Nanobody variants against the addiction module toxin RelE

Target, addiction module toxin RelE: MYRVFRSEWYEKKLEKLDKSEQERIIKFEQSLKIEPYNGRPLGYKFFREKKFDGKRVIFLVYEEHQSVFLITITNKKAQQHEIDLIKSNLEVYKEELEKRIKEL

Starting nanobody (numbered sequentially, not by an antibody scheme): DVQLVESGGGLVQPGGSLRLSCAASGFTFSDYGMGWFRQAPGKEREFIGTIGKSTGTTWYAVSEKGRFTISRDNSKNTLYLQMNSLRPEDTAVYYCARKDISKAPPRWAYWGQGTLVTVSS

A model of the two together, with the target as the first chain:
């Protein structure tokens, strides 16, 4: 069973969604504990998206840590820019996840 | 004042190798992740790869296909890009960059002037 962590960026995005959207996305979060590769890859097996109407949850799977890091919720207009930003910060997310795991 | 100065660019034949340097000053170099980008004529700036604030974690764009290696020497405040098996398509101005860590996620905010690499016979 995988651990699921939320980035601050993801949490802020989630807070701004309506209740129905939040409930659907939270159900998806729970599924990642068992099915961490749910959704589709974004060029790498570990770098994934899941679509929710006009929005997408972007997340990273760390097999070596049995963990998923939820990075952001984006939309079609912002998607390419935000995906590119995440790609150029992959080392930051790995370091942040490892820090959170050490603090458990 | 954050300053980044790239050097080591020049003309090289296809299949050749080149090592670029980025001299950093005006900040505590070891506290920041660094990256390399390039921009070919008429194209958008392209991410090459990033190295974490220690000498450990690196990440590379798939397009470089293992030909490029990023390293850093924190004692010399210098970032490096080793480029092997160079191709004409690698012709570009190469930029080093530092992150602005006051933002989440970090943004690439500080840029050098660039160094030109030309790969041609």

Every structure here was predicted, and every binding outcome was computed from the modelled interface rather than measured.

Design 1. Serine was put in place of Trp59 in the binder's CDR2, where the indole had rested against target residues Tyr44, Phe46 and Leu90. The mutation was predicted to diminish binding greatly, and the starting sequence remained the template, the best design so far. The variant could not be placed reliably on the target. Serine was probably too small and polar to cover this hydrophobic patch.

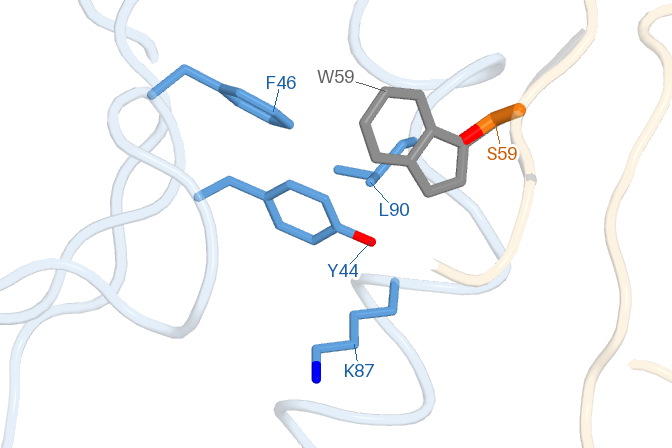
Serine in place of Trp59, overlaid on the template's pose, with the old side chain in gray, the new one in orange and target Tyr44, Phe46, Lys87 and Leu90 in blue. The close-ups each come from a single predicted structure, whose polar contacts are dashed; the text counts only contacts that most of the models share.

Design 2. Asparagine went in place of Thr57, a CDR2 residue that had leaned on the target's Glu91. Predicted affinity increased, and this design became the template. Asn57 kept that contact and formed hydrogen bonds to the backbone of Glu91 and to target Glu95. Nearby, the backbone of binder Lys53 also bonded to Glu95, and binder Trp59 met target Lys94. The amide, which reaches farther than a threonine hydroxyl, seemed well suited to donating hydrogen bonds to this acidic stretch of helix.

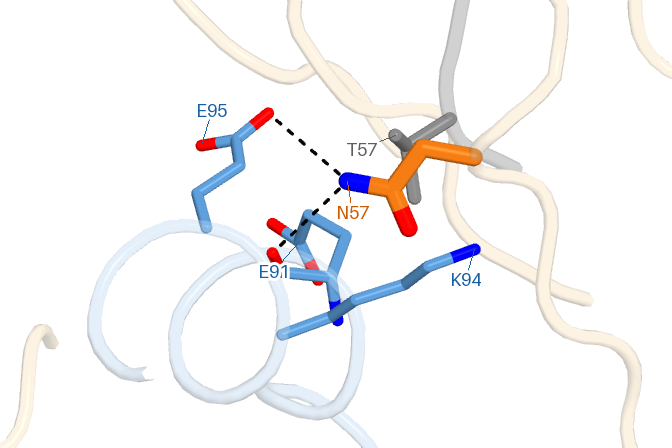
Asparagine in place of Thr57, beside target Glu91, Lys94 and Glu95.

Design 3. This design had tyrosine in place of Asn57, whose hydrogen bonds had gone to the target's Glu91 backbone and Glu95. The modelled interaction got weaker, so asparagine stayed. Tyr57 lay along target Lys94, Glu95 and Glu98 and hydrogen-bonded to the last of these. Binder Trp59 exchanged its contacts with target Glu91 and Lys94 for one with Tyr44, and binder Lys53 lost its bond to Glu95. The ring's new contacts apparently did not make up for the polar network it displaced.

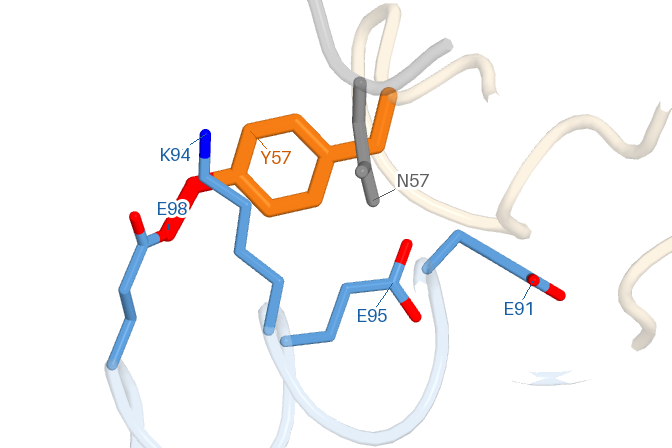
Tyrosine in place of Asn57, with target Glu91, Lys94, Glu95 and Glu98.

Design 4. Serine was tried in place of Asn57, again replacing the amide that linked target Glu91 and Glu95. Predicted affinity decreased sharply, and the template was unchanged. Ser57 only grazed the two glutamates, and the bond from the binder's Lys53 backbone to Glu95 disappeared. Although polar, serine was probably too short to bridge the same partners.

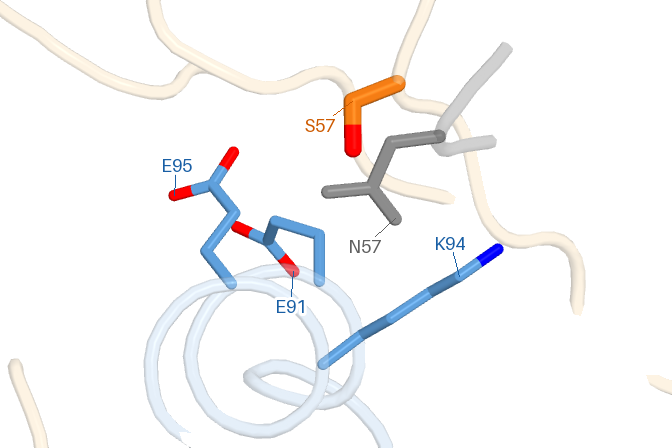
Serine in place of Asn57, near target Glu91, Lys94 and Glu95.

Design 5. Aspartate in place of Asn57 put a carboxylate where the amide had bonded to target Glu95 and the backbone of Glu91. The mutation was expected to hurt and was not kept. Asp57 formed a salt bridge with target Lys94, but it also sat close to the negative charge of Glu95, and binder Trp59 lost touch with Lys94. Since aspartate and asparagine are nearly the same size, charge repulsion and the loss of a hydrogen-bond donor were the likely costs.

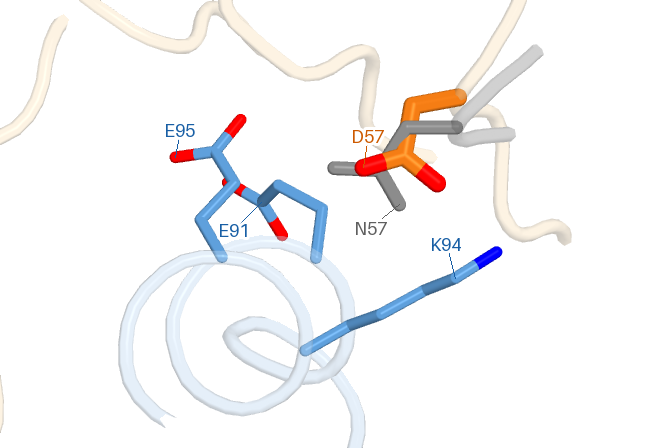
Aspartate in place of Asn57, shown with target Glu91, Lys94 and Glu95.

Design 6. Alanine went in place of Gly56, a CDR2 residue that had only brushed the target's Lys94. The change was predicted to be neutral, and the template kept its glycine. Ala56 made no consistent contact with the target, which suggested that the added methyl group had little to engage or obstruct.

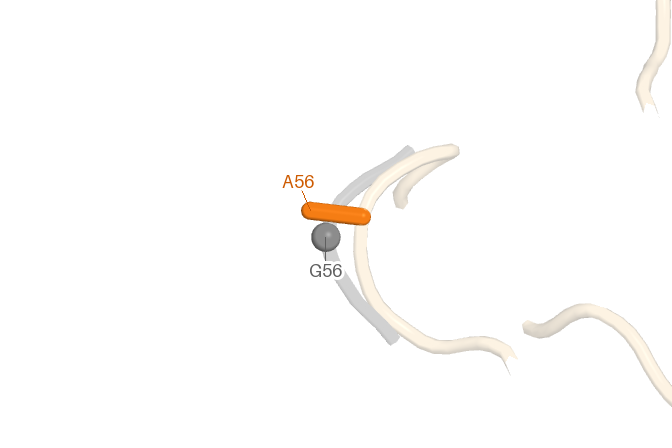
Alanine in place of Gly56, with no target residue near enough to be drawn.

Design 7. In CDR3, arginine was put in place of Lys99. The lysine had hydrogen-bonded to the target's Ser88 backbone and to Asn89, rested against Asn89 and formed a salt bridge with Glu91. The mutation was predicted to boost binding and was carried forward. Arg99 preserved all three polar interactions while its packing shifted to target Val92. The broad guanidinium group may have served several partners at once better than the lysine amine did. The gain came despite losses in CDR2, where Asn57 gave up its packing and hydrogen bond with target Glu91, and Lys53 its bond to target Glu95.

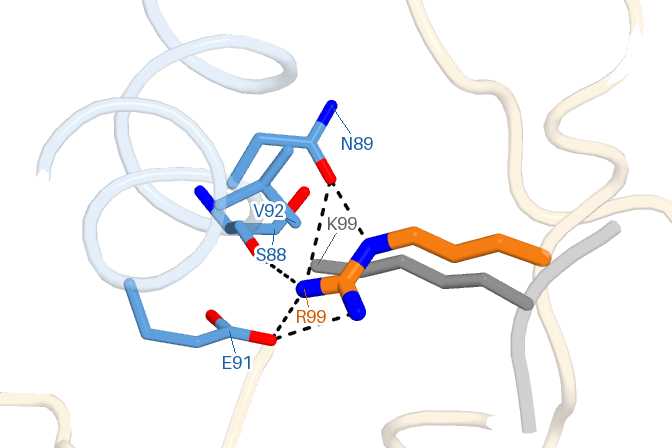
Arginine in place of Lys99, among target Ser88, Asn89, Glu91 and Val92.

Design 8. Leucine in place of Arg99 replaced the side chain that bonded to target Ser88, Asn89 and Glu91 and lay against Val92. This was predicted to be strongly deleterious, and arginine was retained. No dependable arrangement of the complex emerged. A leucine side chain offers neither hydrogen bonds nor charge, so hydrophobic bulk alone seemed a poor match for this polar site.

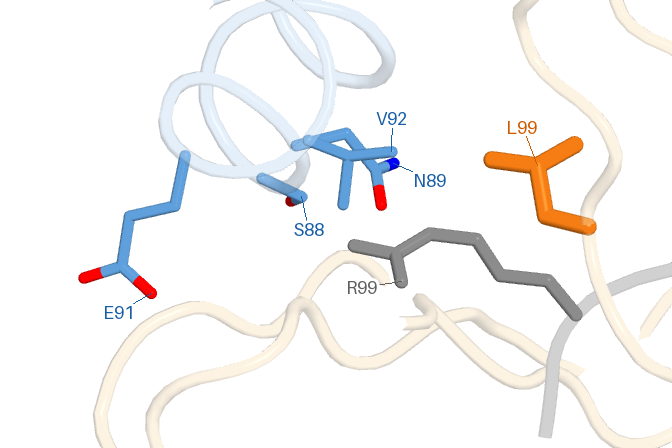
Leucine in place of Arg99, with target Ser88, Asn89, Glu91 and Val92.

Design 9. Histidine was tried in place of Arg107, a CDR3 residue that had rested on the target's Leu85. The modelled interaction got stronger, and the mutation joined the template. His107 itself made only glancing contact with target Leu85 and Asn89. However, neighbouring Pro106 now lay against target Val92 and Tyr93, and Phe37 of the binder framework reached target Ser88. The benefit may therefore have been indirect, with histidine letting the loop settle closer to the target.

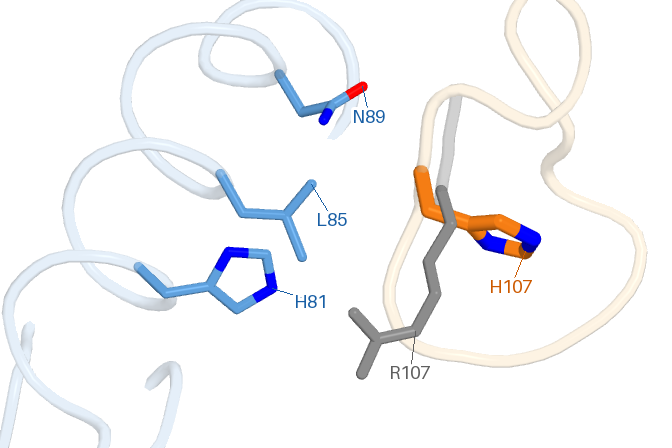
Histidine in place of Arg107, near target His81, Leu85 and Asn89.

Design 10. Glutamine went in place of Trp108 in CDR3, which had both pressed against the target's Ser88 and hydrogen-bonded to it. A large decrease in predicted affinity followed, and the template stood. The model gave no trustworthy placement for the variant. Glutamine can also donate a hydrogen bond, so the size and rigidity of the indole were probably what it failed to supply.

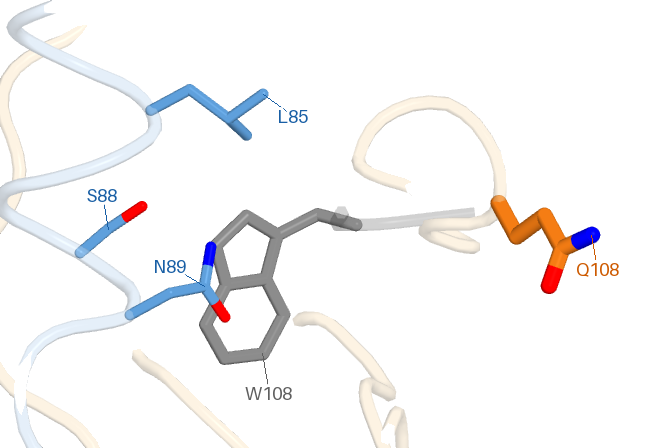
Glutamine in place of Trp108, overlaid on the template's pose, with target Leu85, Ser88 and Asn89.

Design 11. This design carried leucine in place of His107, which had been in only light contact with target Leu85 and Asn89. The mutation was expected to hurt badly, so histidine stayed. The binder's position became uncertain, and the sparse contacts at this site did not explain so large an effect. Both arginine and histidine had fared much better, perhaps because the loop needed a polar side chain here to hold its shape.

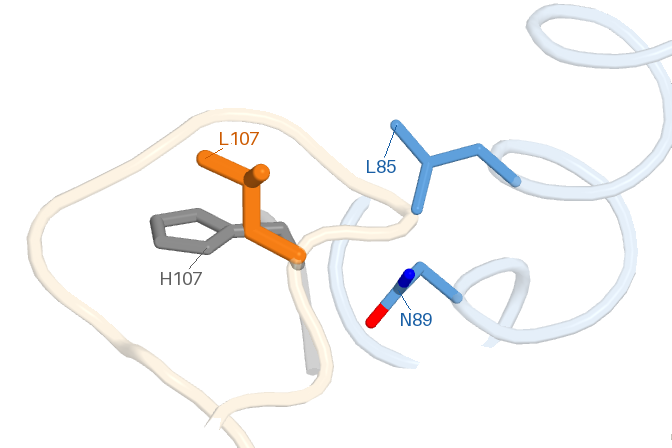
Leucine in place of His107, laid onto the template's pose beside target Leu85 and Asn89.

Design 12. Phenylalanine was put in place of Pro105, the CDR3 residue nestled against target Trp9 and Leu85. The modelled interaction got much weaker, and the mutation was dropped. Phe105 touched the same two residues, so the contacts alone did not account for the result. Proline may have held the backbone in a useful turn, or the larger ring may have fitted less comfortably.

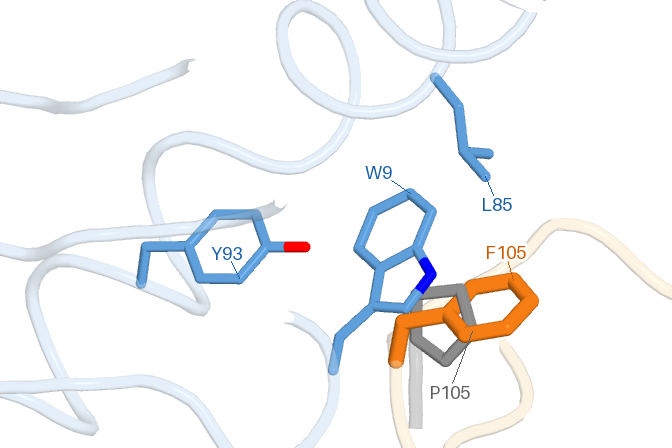
Phenylalanine in place of Pro105, with target Trp9, Leu85 and Tyr93.

Design 13. Valine in place of Thr50 changed a CDR2 residue that had hydrogen-bonded to the target's Glu91. It was predicted to diminish binding, and threonine was kept. Val50 scarcely reached target Ser88 and Glu91. Binder Phe37 also came away from Ser88, and binder Trp59 from target Tyr44 and Phe46. Valine resembles threonine in shape but lacks the hydroxyl, which suggested that the hydrogen bond mattered and helped seat the surrounding aromatic residues.

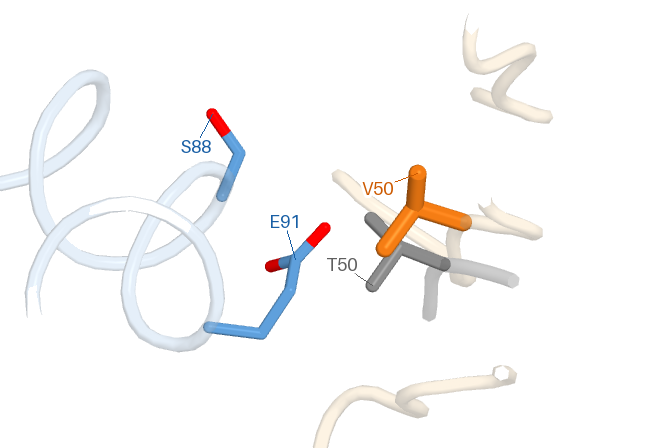
Valine in place of Thr50, beside target Ser88 and Glu91.

Design 14. Alanine was tried in place of Pro106. This CDR3 proline had lain against target Asn89, Val92 and Tyr93, with its backbone hydrogen-bonded to Asn89. Predicted affinity decreased steeply, leaving the template as it was, and no convincing bound structure was obtained. Alanine could in principle make the same backbone bond, so the ring's contact surface and its restraint on the loop were the likelier losses.

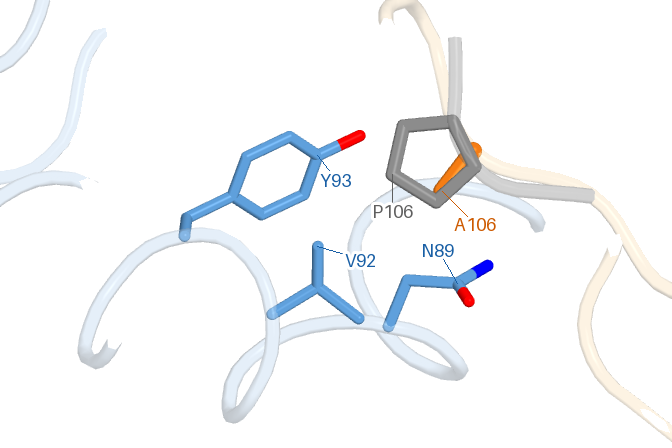
Alanine in place of Pro106, shown with target Asn89, Val92 and Tyr93.

Design 15. Histidine went in place of Arg99, which had made polar links to target Ser88, Asn89 and Glu91 and touched Val92. The change was predicted to be highly deleterious and was not adopted. The variant's orientation on the target was unresolved. Histidine is shorter than arginine and mostly uncharged at neutral pH. Taken with the lysine and leucine results, this pointed to a need for both reach and positive charge.

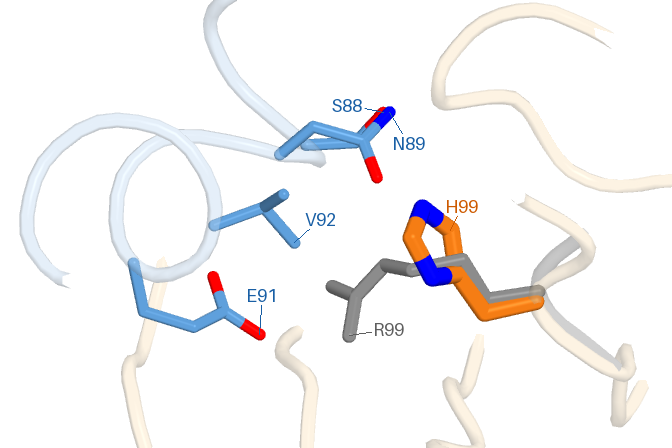
Histidine in place of Arg99, overlaid on the template's pose, with target Ser88, Asn89, Glu91 and Val92.

Design 16. Alanine was put in place of Trp108, whose indole had covered the target's Ser88 and hydrogen-bonded to it. The mutation was predicted to diminish binding severely, and tryptophan remained. The complex was too uncertain for new contacts to be assigned. As with glutamine, the likely cause was loss of the large ring, which may support CDR3 as well as contact the target.

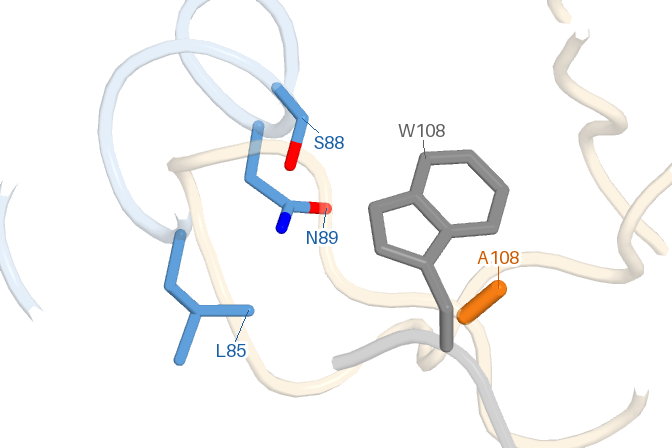
Alanine in place of Trp108, laid onto the template's pose near target Leu85, Ser88 and Asn89.

The best overall was design 9, with asparagine in place of Thr57, arginine in place of Lys99 and histidine in place of Arg107. Its modelled interaction was far stronger than that of the starting nanobody, although confidence in the predicted interface was only moderate.

Final nanobody: DVQLVESGGGLVQPGGSLRLSCAASGFTFSDYGMGWFRQAPGKEREFIGTIGKSTGNTWYAVSEKGRFTISRDNSKNTLYLQMNSLRPEDTAVYYCARRDISKAPPHWAYWGQGTLVTVSS

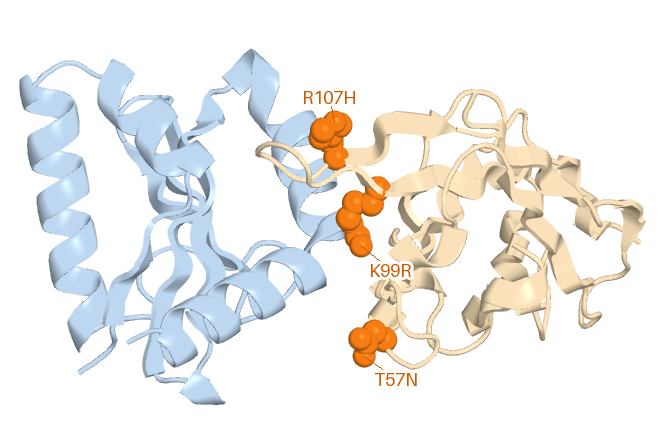
The whole final complex, with the target in pale blue, the binder in pale orange and the side chains that differ from the start as orange spheres.

For this target, the predictions favored a binder that met the helical stretch from Ser88 to Val92 with well-placed polar groups and surrounded them with rings. Binder position 99 did best with a long, positive side chain, arginine ahead of lysine, reaching target Ser88, Asn89 and Glu91, while the hydroxyl of binder Thr50 gave Glu91 another partner. Tryptophan was favored at binder position 59, over target Tyr44, Phe46 and Leu90, and at 108, where it joined framework Phe37 and Phe47 around target Ser88. Proline was favored at binder position 105, against target Trp9 and Leu85, and at 106, against target Asn89, Val92 and Tyr93.

At the margins, the predictions preferred asparagine at binder position 57 and histidine at 107, although neither was a main contact in the final model, and they accepted glycine or alanine at 56. They argued against shrinking either tryptophan, replacing either proline, removing the hydroxyl at 50, or placing leucine or histidine at 99, leucine at 107, or serine, tyrosine or aspartate at 57.